Researcher: The target is a bacterial protein with a PadR transcription regulator N-terminal domain. Its site spans helices and neighbouring strands and loops.

Target sequence: MSESPHAPLGVFEEQVVVAVLRTRDEAYGMQVRREIERVTDRDVAIGAVYATLDRLEAKGLLLSTRVRADGPSRRLFAVTPVGARALADTRAMRERLWQGVDVRGLLVLAGT

Starting minibinder, 64 residues: ESRAVAEARRIVLSQIPPDEHAPVEAELRELAALGPGPAEELVGSLMDFVYDLRRALRRARRRR

Modelled complex:
Amino acid sequence: MSESPHAPLGVFEEQVVVAVLRTRDEAYGMQVRREIERVTDRDVAIGAVYATLDRLEAKGLLLSTRVRADGPSRRLFAVTPVGARALADTRAMRERLWQGVDVRGLLVLAGT
Amino acid sequence: ESRAVAEARRIVLSQIPPDEHAPVEAELRELAALGPGPAEELVGSLMDFVYDLRRALRRARRRR
Repeated sequence: MSESPHAPLGVFEEQVVVAVLRTRDEAYGMQVRREIERVTDRDVAIGAVYATLDRLEAKGLLLSTRVRADGPSRRLFAVTPVGARALADTRAMRERLWQGVDVRGLLVLAGT
Repeated sequence: ESRAVAEARRIVLSQIPPDEHAPVEAELRELAALGPGPAEELVGSLMDFVYDLRRALRRARRRR
């Protein structure tokens, strides 16, 4: 029985939320981008990251504030309690999706 | 020119009128010449500013 009141995070949305968590008190948009690139070994477009951060904030899954510094102020992102629940639910759903899938068998099928 | 600077240039230009593109492109080119560290810091500040404007415009439109 499905009780979730919201759709799971998309794959890129999940990556962004995880990257915000992984960068903690340094979760600026460019740092979030760098973290996704580091973890996934893929190039990530600046526009995609900022549009996704903006969309997640509009949904109430992230919040942000300007942080004053000696240089230009920067916008720092953080995961909200609603965002944390959405991430946990998404991870649980993906775990169920992969349950019983033979990953070793996948590599044999790919021919390596 | 770094990949970050090239992407930021494309995004910034999409937010301004076409008749302002030439001077903005010239400025962005000069920023790219500073090297990757300072240029990326400025790109981050610029993207934050662009999206702050977008937030403000959405609030103004919703009050109508």

Modeller: Every structure and binding verdict here comes from computation, not experiment. The binder's third helix makes most of the starting contacts, covering target Ile46 and Tyr50 and pairing with the charged residues around them. Each mutant is built on and compared with the incumbent, the best design so far.

Researcher: What does Ala8His+Glu40Trp+Asp48Glu do to the binder?

Modeller: It is predicted to bind more weakly and is dropped. In the incumbent, Ala8 has no steady contact, while Glu40 and Asp48 form salt bridges with target Arg34 and Arg74. Removing one charge and lengthening the other side chain may upset those pairs, but the mutant cannot be placed reliably.

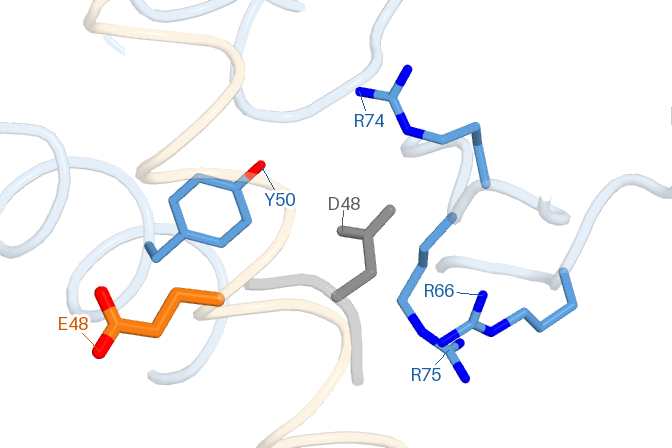
Asp48Glu overlaid on the incumbent's pose, with the old side chain gray, the new one orange, and target Tyr50, Arg66, Arg74 and Arg75 blue. Each close-up shows one of several predicted models, with close polar atoms joined by dashes; the text goes by what most predictions agree on, which may be fewer bonds.

Researcher: And Ile11Val+Tyr51His?

Modeller: Predicted affinity is about the same, so the incumbent stays. Val11 loses isoleucine's packing against target Ile46. His51 trades tyrosine's packing against target Tyr50, Ala51 and Asp54 for hydrogen bonds to target Asp54 and Arg75, which may compensate.

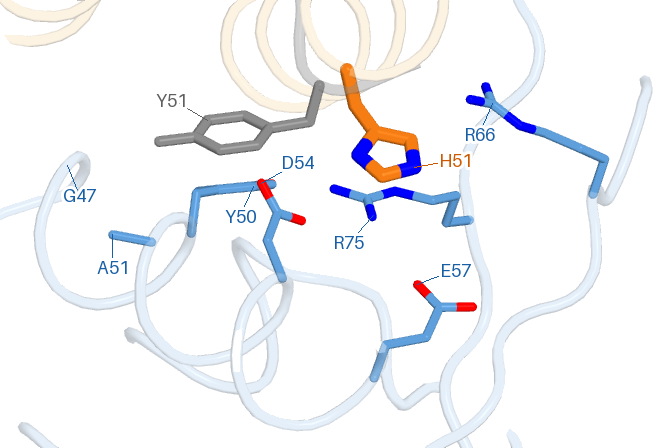
Tyr51His with target Tyr50, Asp54 and Arg75.

Researcher: What about Met47Arg+Asp52Trp?

Modeller: By the model, it is about as likely to bind, and is not kept. Met47 lay against target Ile46 and Tyr50, and Asp52 paired with target Arg66 and Arg75. The mutant docks differently, with Arg47 beside the like-charged target Arg34 and Trp52 grazing target Arg33, so it says little about what the original arrangement tolerates.

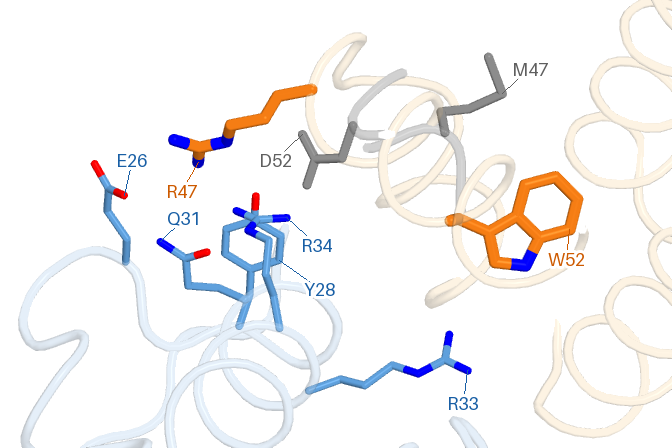
Met47Arg+Asp52Trp near target Arg33 and Arg34, with the old binder overlaid on the new pose.

Researcher: How does Arg3Glu+Asp48Arg+Tyr51Arg fare?

Modeller: Predicted affinity is lower, and the incumbent stands. No dependable pose emerges, but repulsion is plausible: Glu3 reverses a charge that paired with target Asp43, and Arg48 puts a positive charge where aspartate met target Arg74 and Arg75. Tyr51's ring is also lost.

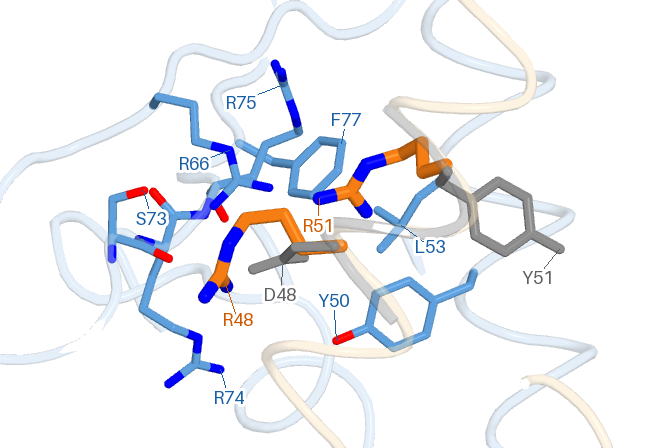
Asp48Arg+Tyr51Arg overlaid on the incumbent's pose, with target Tyr50, Arg74 and Arg75.

Researcher: And Leu34Arg+Met47Phe+Leu57Arg?

Modeller: It is predicted to bind far more tightly and becomes the incumbent. Phe47 keeps methionine's contacts with target Ile46 and Tyr50 and adds target Gly47, whose lack of a side chain may suit a flat ring. The binder shifts: its Gln15 now hydrogen-bonds to that glycine's backbone, and its Leu31 and Glu40 meet target Pro72 and Met30. Neither new arginine makes steady contact, so Phe47 is the likeliest contributor, though it is not tested alone.

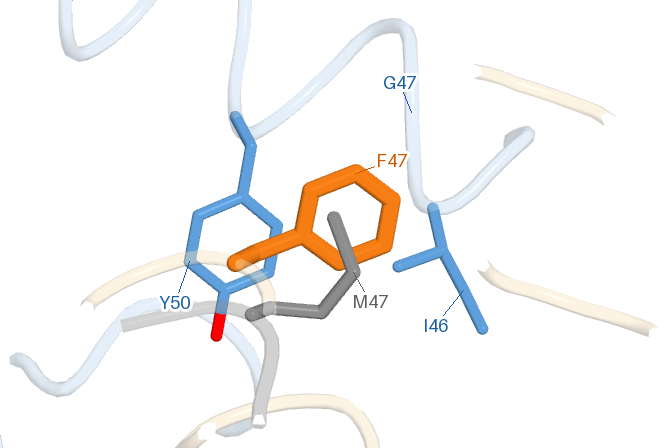
Met47Phe with target Ile46, Gly47 and Tyr50.

Researcher: What happens with Ile11Thr+Asp19Ser?

Modeller: The modelled interface deteriorates sharply, so neither is kept. Position 11 brushes target Gly47 instead of Ile46, and position 19 has no steady contact either way. Binder Gln15 loses its hydrogen bond, which may matter, but the replaced residues' own contacts explain little.

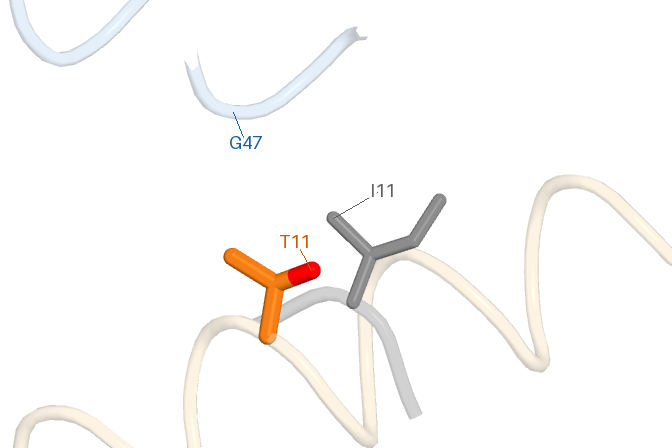
Ile11Thr near target Gly47, with the old binder overlaid on the new pose.

Researcher: And Ser45Tyr+Tyr51Lys?

Modeller: This mutant is much less likely to bind, by the model, and is dropped. Its placement is uncertain. Ser45 only grazed target Pro72, whereas Tyr51 rested against target Asp54 and Arg75 and hydrogen-bonded to target Glu57. A flexible lysine probably cannot reproduce that fit.

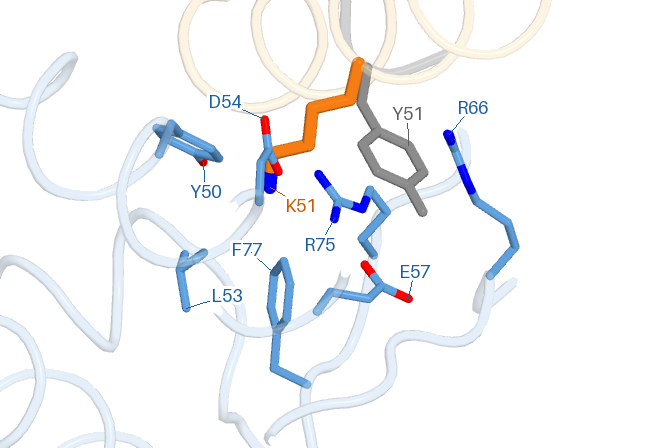
Tyr51Lys overlaid on the incumbent's pose, with target Asp54, Glu57 and Arg75.

Researcher: What does Glu40Leu+Phe47Val do?

Modeller: It is predicted to destabilize the complex greatly and is discarded. The model finds no convincing arrangement. Leucine cannot keep Glu40's salt bridge to target Arg34, and valine may be too short to cover target Ile46, Gly47 and Tyr50.

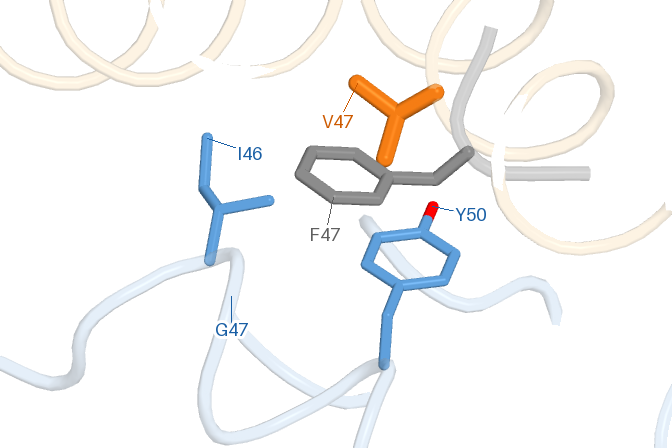
Phe47Val with target Ile46, Gly47 and Tyr50.

Researcher: How about Ile11Lys+Leu31Phe+Phe47Ile?

Modeller: Predicted affinity is far lower, so the incumbent stays. Ile11 brushed target Ile46 and Leu31 lay against target Pro72, but the new contacts are unresolved. Again a branched side chain replaces Phe47, hinting that shape matters as well as hydrophobicity, although the other replacements could be responsible.

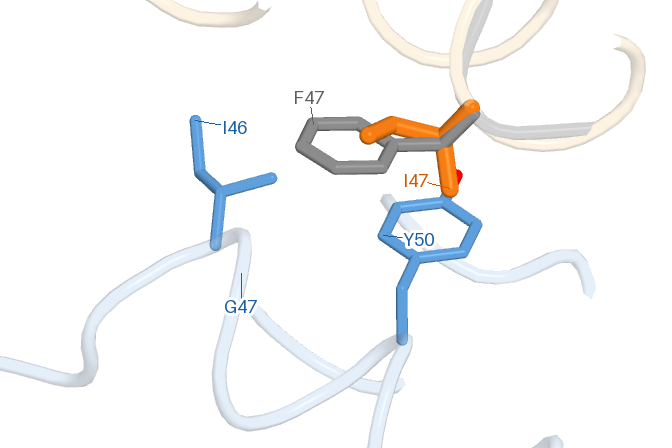
Phe47Ile overlaid on the incumbent's pose, with target Ile46, Gly47 and Tyr50.

Researcher: And Gly44Met+Tyr51Asp?

Modeller: It is predicted to bind far more weakly and is set aside. Gly44 lay close to target Met30 and Tyr50, where methionine may not fit, and Asp51 would bring negative charge toward target Asp54 and Glu57. Without a trustworthy pose, both remain inferences.

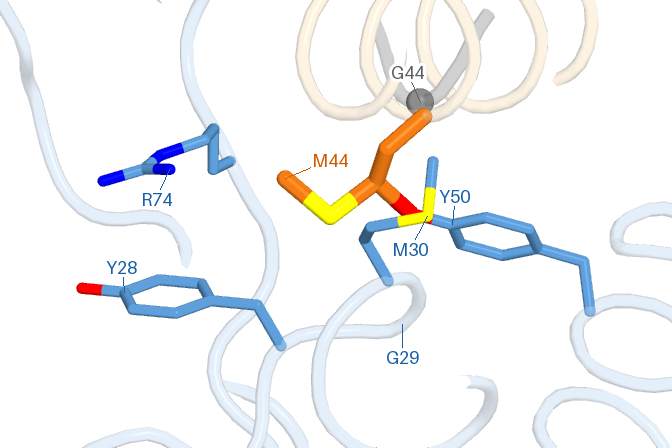
Gly44Met with target Met30, Tyr50 and Arg74.

Researcher: What comes of Leu31Tyr+Ser45Tyr?

Modeller: The modelled interface deteriorates, and neither is carried forward. Both tyrosines press against target Pro72, but binder Tyr51 loses its hydrogen bond to target Glu57. Extra bulk at this edge may disturb the fit elsewhere.

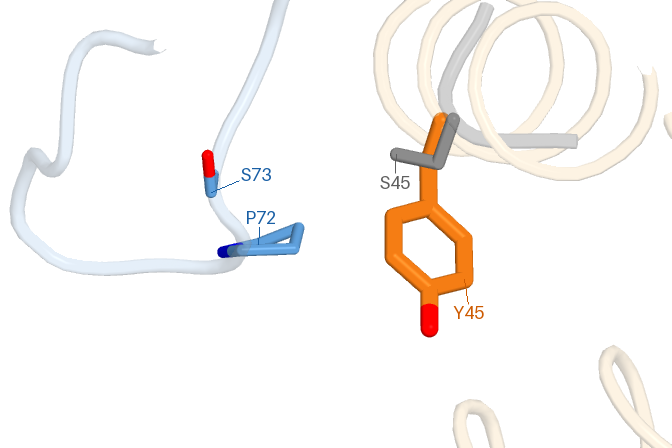
Ser45Tyr with target Pro72 and Ser73.

Researcher: And Glu40Pro+Asp48Asn+Asp52Thr?

Modeller: By the model, binding is far less likely, and the incumbent remains. These acids paired with target Arg34, Arg75 and Arg66, respectively. The mutant has no settled position, plausibly because those salt bridges are gone; proline may also disturb the helix.

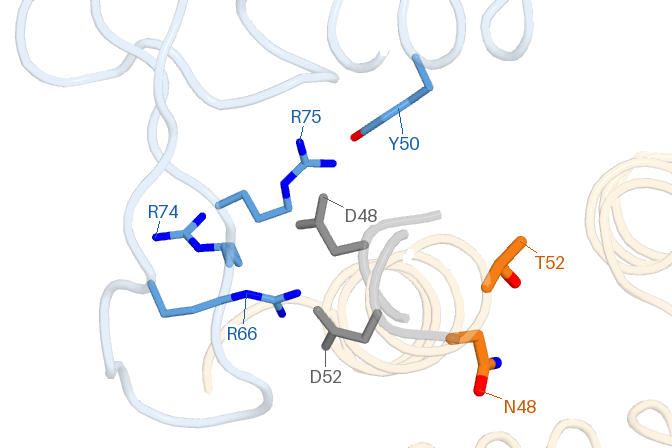
Asp48Asn+Asp52Thr overlaid on the incumbent's pose, with target Arg66, Arg74 and Arg75.

Researcher: What about Glu27Arg+Gly44Ala?

Modeller: Predicted affinity is lower, so it is dropped. Position 27 has no steady contact before or after, and Ala44 skims target Tyr50 and Arg74. Binder Leu31 leaves target Pro72, and binder Asp48 loses its backbone hydrogen bond to target Arg66. Even a methyl group at position 44 may nudge the helix.

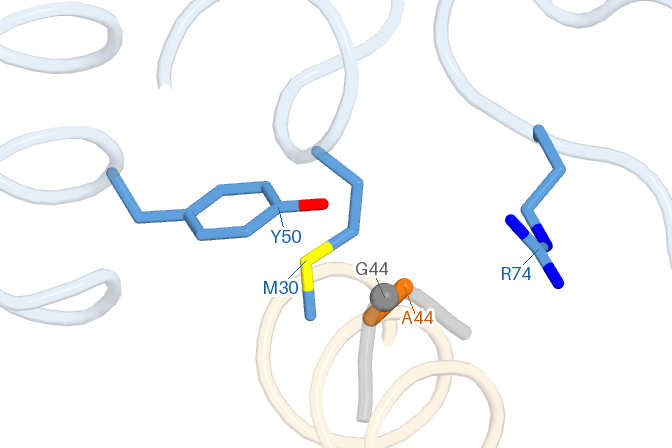
Gly44Ala with target Met30, Tyr50 and Arg74.

Researcher: How does Gln15Met+Val43Glu fare?

Modeller: Much weaker binding is predicted, and it is not kept. Met15 lies against target Gly47 and Tyr50 but lacks glutamine's hydrogen bond. Glu43 gives up valine's packing against target Ile46 for glancing contact with target Met30 and Arg33. The binder shifts and its Asp48 loses hydrogen bonds, which added packing by its Tyr51 apparently cannot offset.

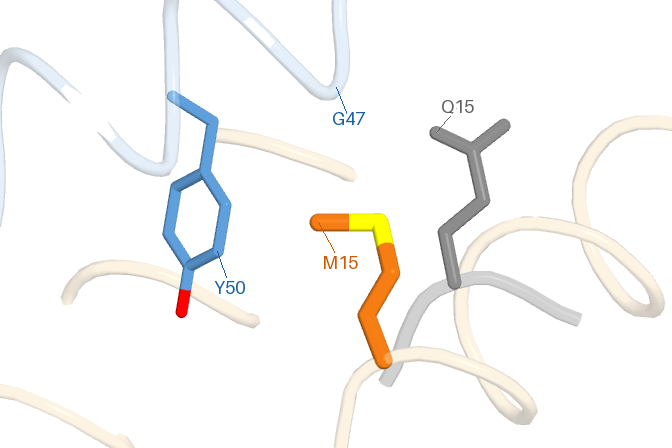
Gln15Met near target Gly47 and Tyr50, with the old binder overlaid on the new pose.

Researcher: And Phe47Tyr+Tyr51Arg?

Modeller: The pair is predicted to destabilize the complex severely, so the incumbent stands. The docking is uncertain. Tyr47 might bury a hydroxyl against target Ile46, while Arg51 would lose the ring's packing and could be repelled by target Arg75 despite the acids nearby.

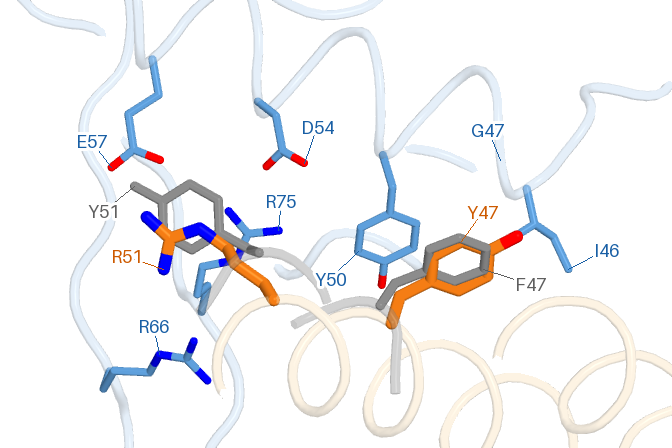
Phe47Tyr+Tyr51Arg with target Ile46, Tyr50, Asp54, Glu57 and Arg75.

Researcher: What does Leu31Tyr+Asp48His do?

Modeller: Predicted affinity is much lower, and it is discarded. No reliable pose appears. Tyr31 could still meet target Pro72 in an earlier mutant, so suspicion falls on replacing Asp48, which engaged both the backbone and the charge of target Arg75.

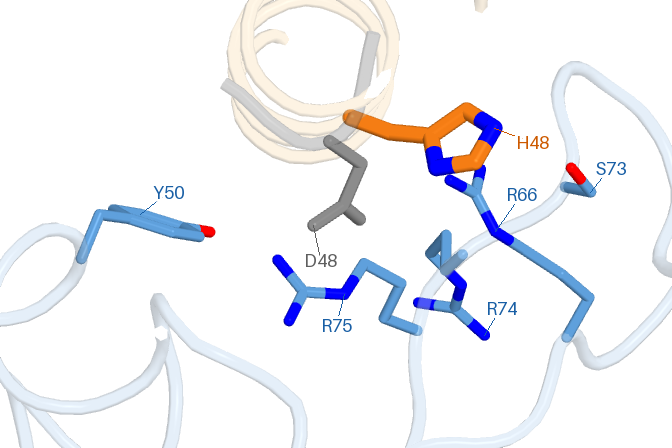
Asp48His overlaid on the incumbent's pose, with target Arg66, Arg74 and Arg75.

Researcher: And Glu40Ser+Phe47Arg+Tyr51Arg?

Modeller: It is far less likely to bind, by the model, and is dropped. Its contacts cannot be assigned. It removes the acid facing target Arg34 and swaps both interface rings for positive charges, probably a poor match for an arginine-rich site.

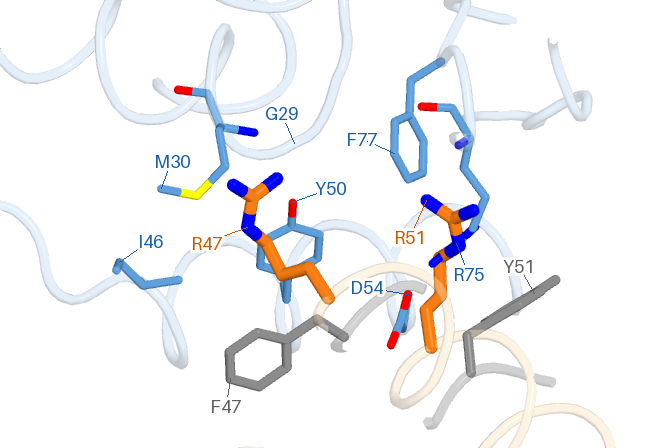
Phe47Arg+Tyr51Arg overlaid on the incumbent's pose, with target Ile46, Tyr50, Asp54 and Arg75.

Researcher: What about Ile11Thr+Gly37Gln?

Modeller: The modelled interface improves greatly, making this the incumbent. Thr11 loses isoleucine's light touch on target Ile46, and neither it nor loop residue Gln37 makes steady contact. Elsewhere, binder Asp48 gains a hydrogen bond to target Tyr50 but loses its salt bridge to target Arg75. Binder Tyr51 gains packing against target Tyr50 and a hydrogen bond to the backbone of target Leu53. The effect seems indirect, and since Ile11Thr also appeared in a much poorer mutant, it cannot be called helpful by itself.

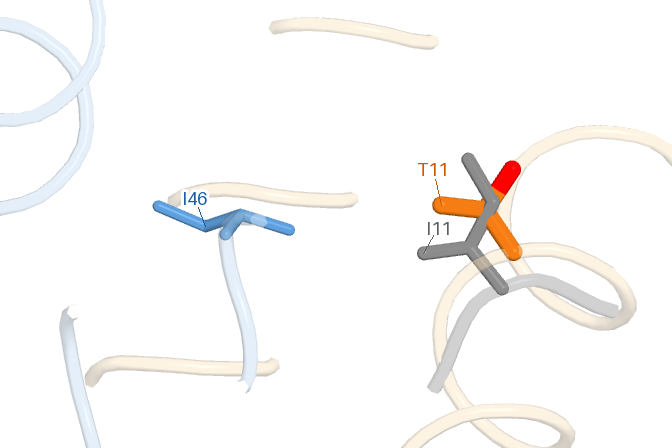
Ile11Thr with target Ile46.

Researcher: Which design is best overall?

Modeller: This incumbent, carrying Ile11Thr+Leu34Arg+Gly37Gln+Met47Phe+Leu57Arg. It is predicted to bind far more tightly than the start, with a confidently modelled interface.

Final sequence: ESRAVAEARRTVLSQIPPDEHAPVEAELRELAARGPQPAEELVGSLFDFVYDLRRARRRARRRR

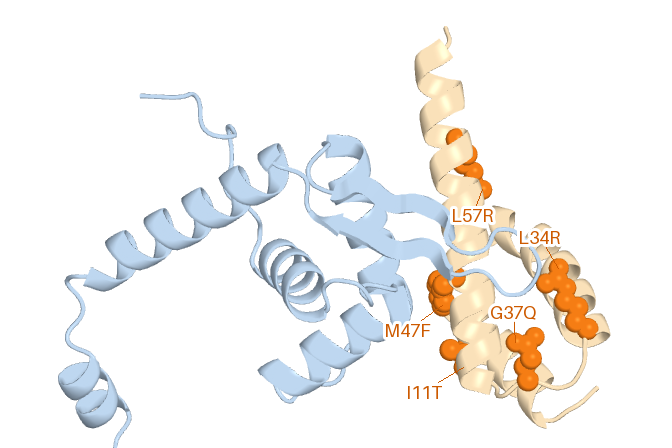
The final complex, with the target pale blue, the binder pale orange and side chains that differ from the start as orange spheres.

Researcher: What does this target want from a binder?

Modeller: The predictions favor a helix with an aromatic centre and complementary charges around it. Binder Phe47 covers target Ile46, Gly47 and Tyr50, while binder Tyr51 combines ring packing with hydrogen bonds to target Leu53 and Glu57. The binder's acids meet target arginines: Glu40 with Arg34, Glu41 with Arg74, and Asp48 and Asp52 with Arg66 and Arg75. Binder Arg55 and Arg58 answer the target's acidic Asp54 and Glu57 patch, and binder Gln15 hydrogen-bonds to the backbone of target Gly47.

On the binder, the predictions disfavor losing the acids at 40 and 48, branched aliphatic residues at 47, charged residues at 51, and added bulk at 31, 44 or 45. Because the replacements came in groups, each of these preferences is an inference.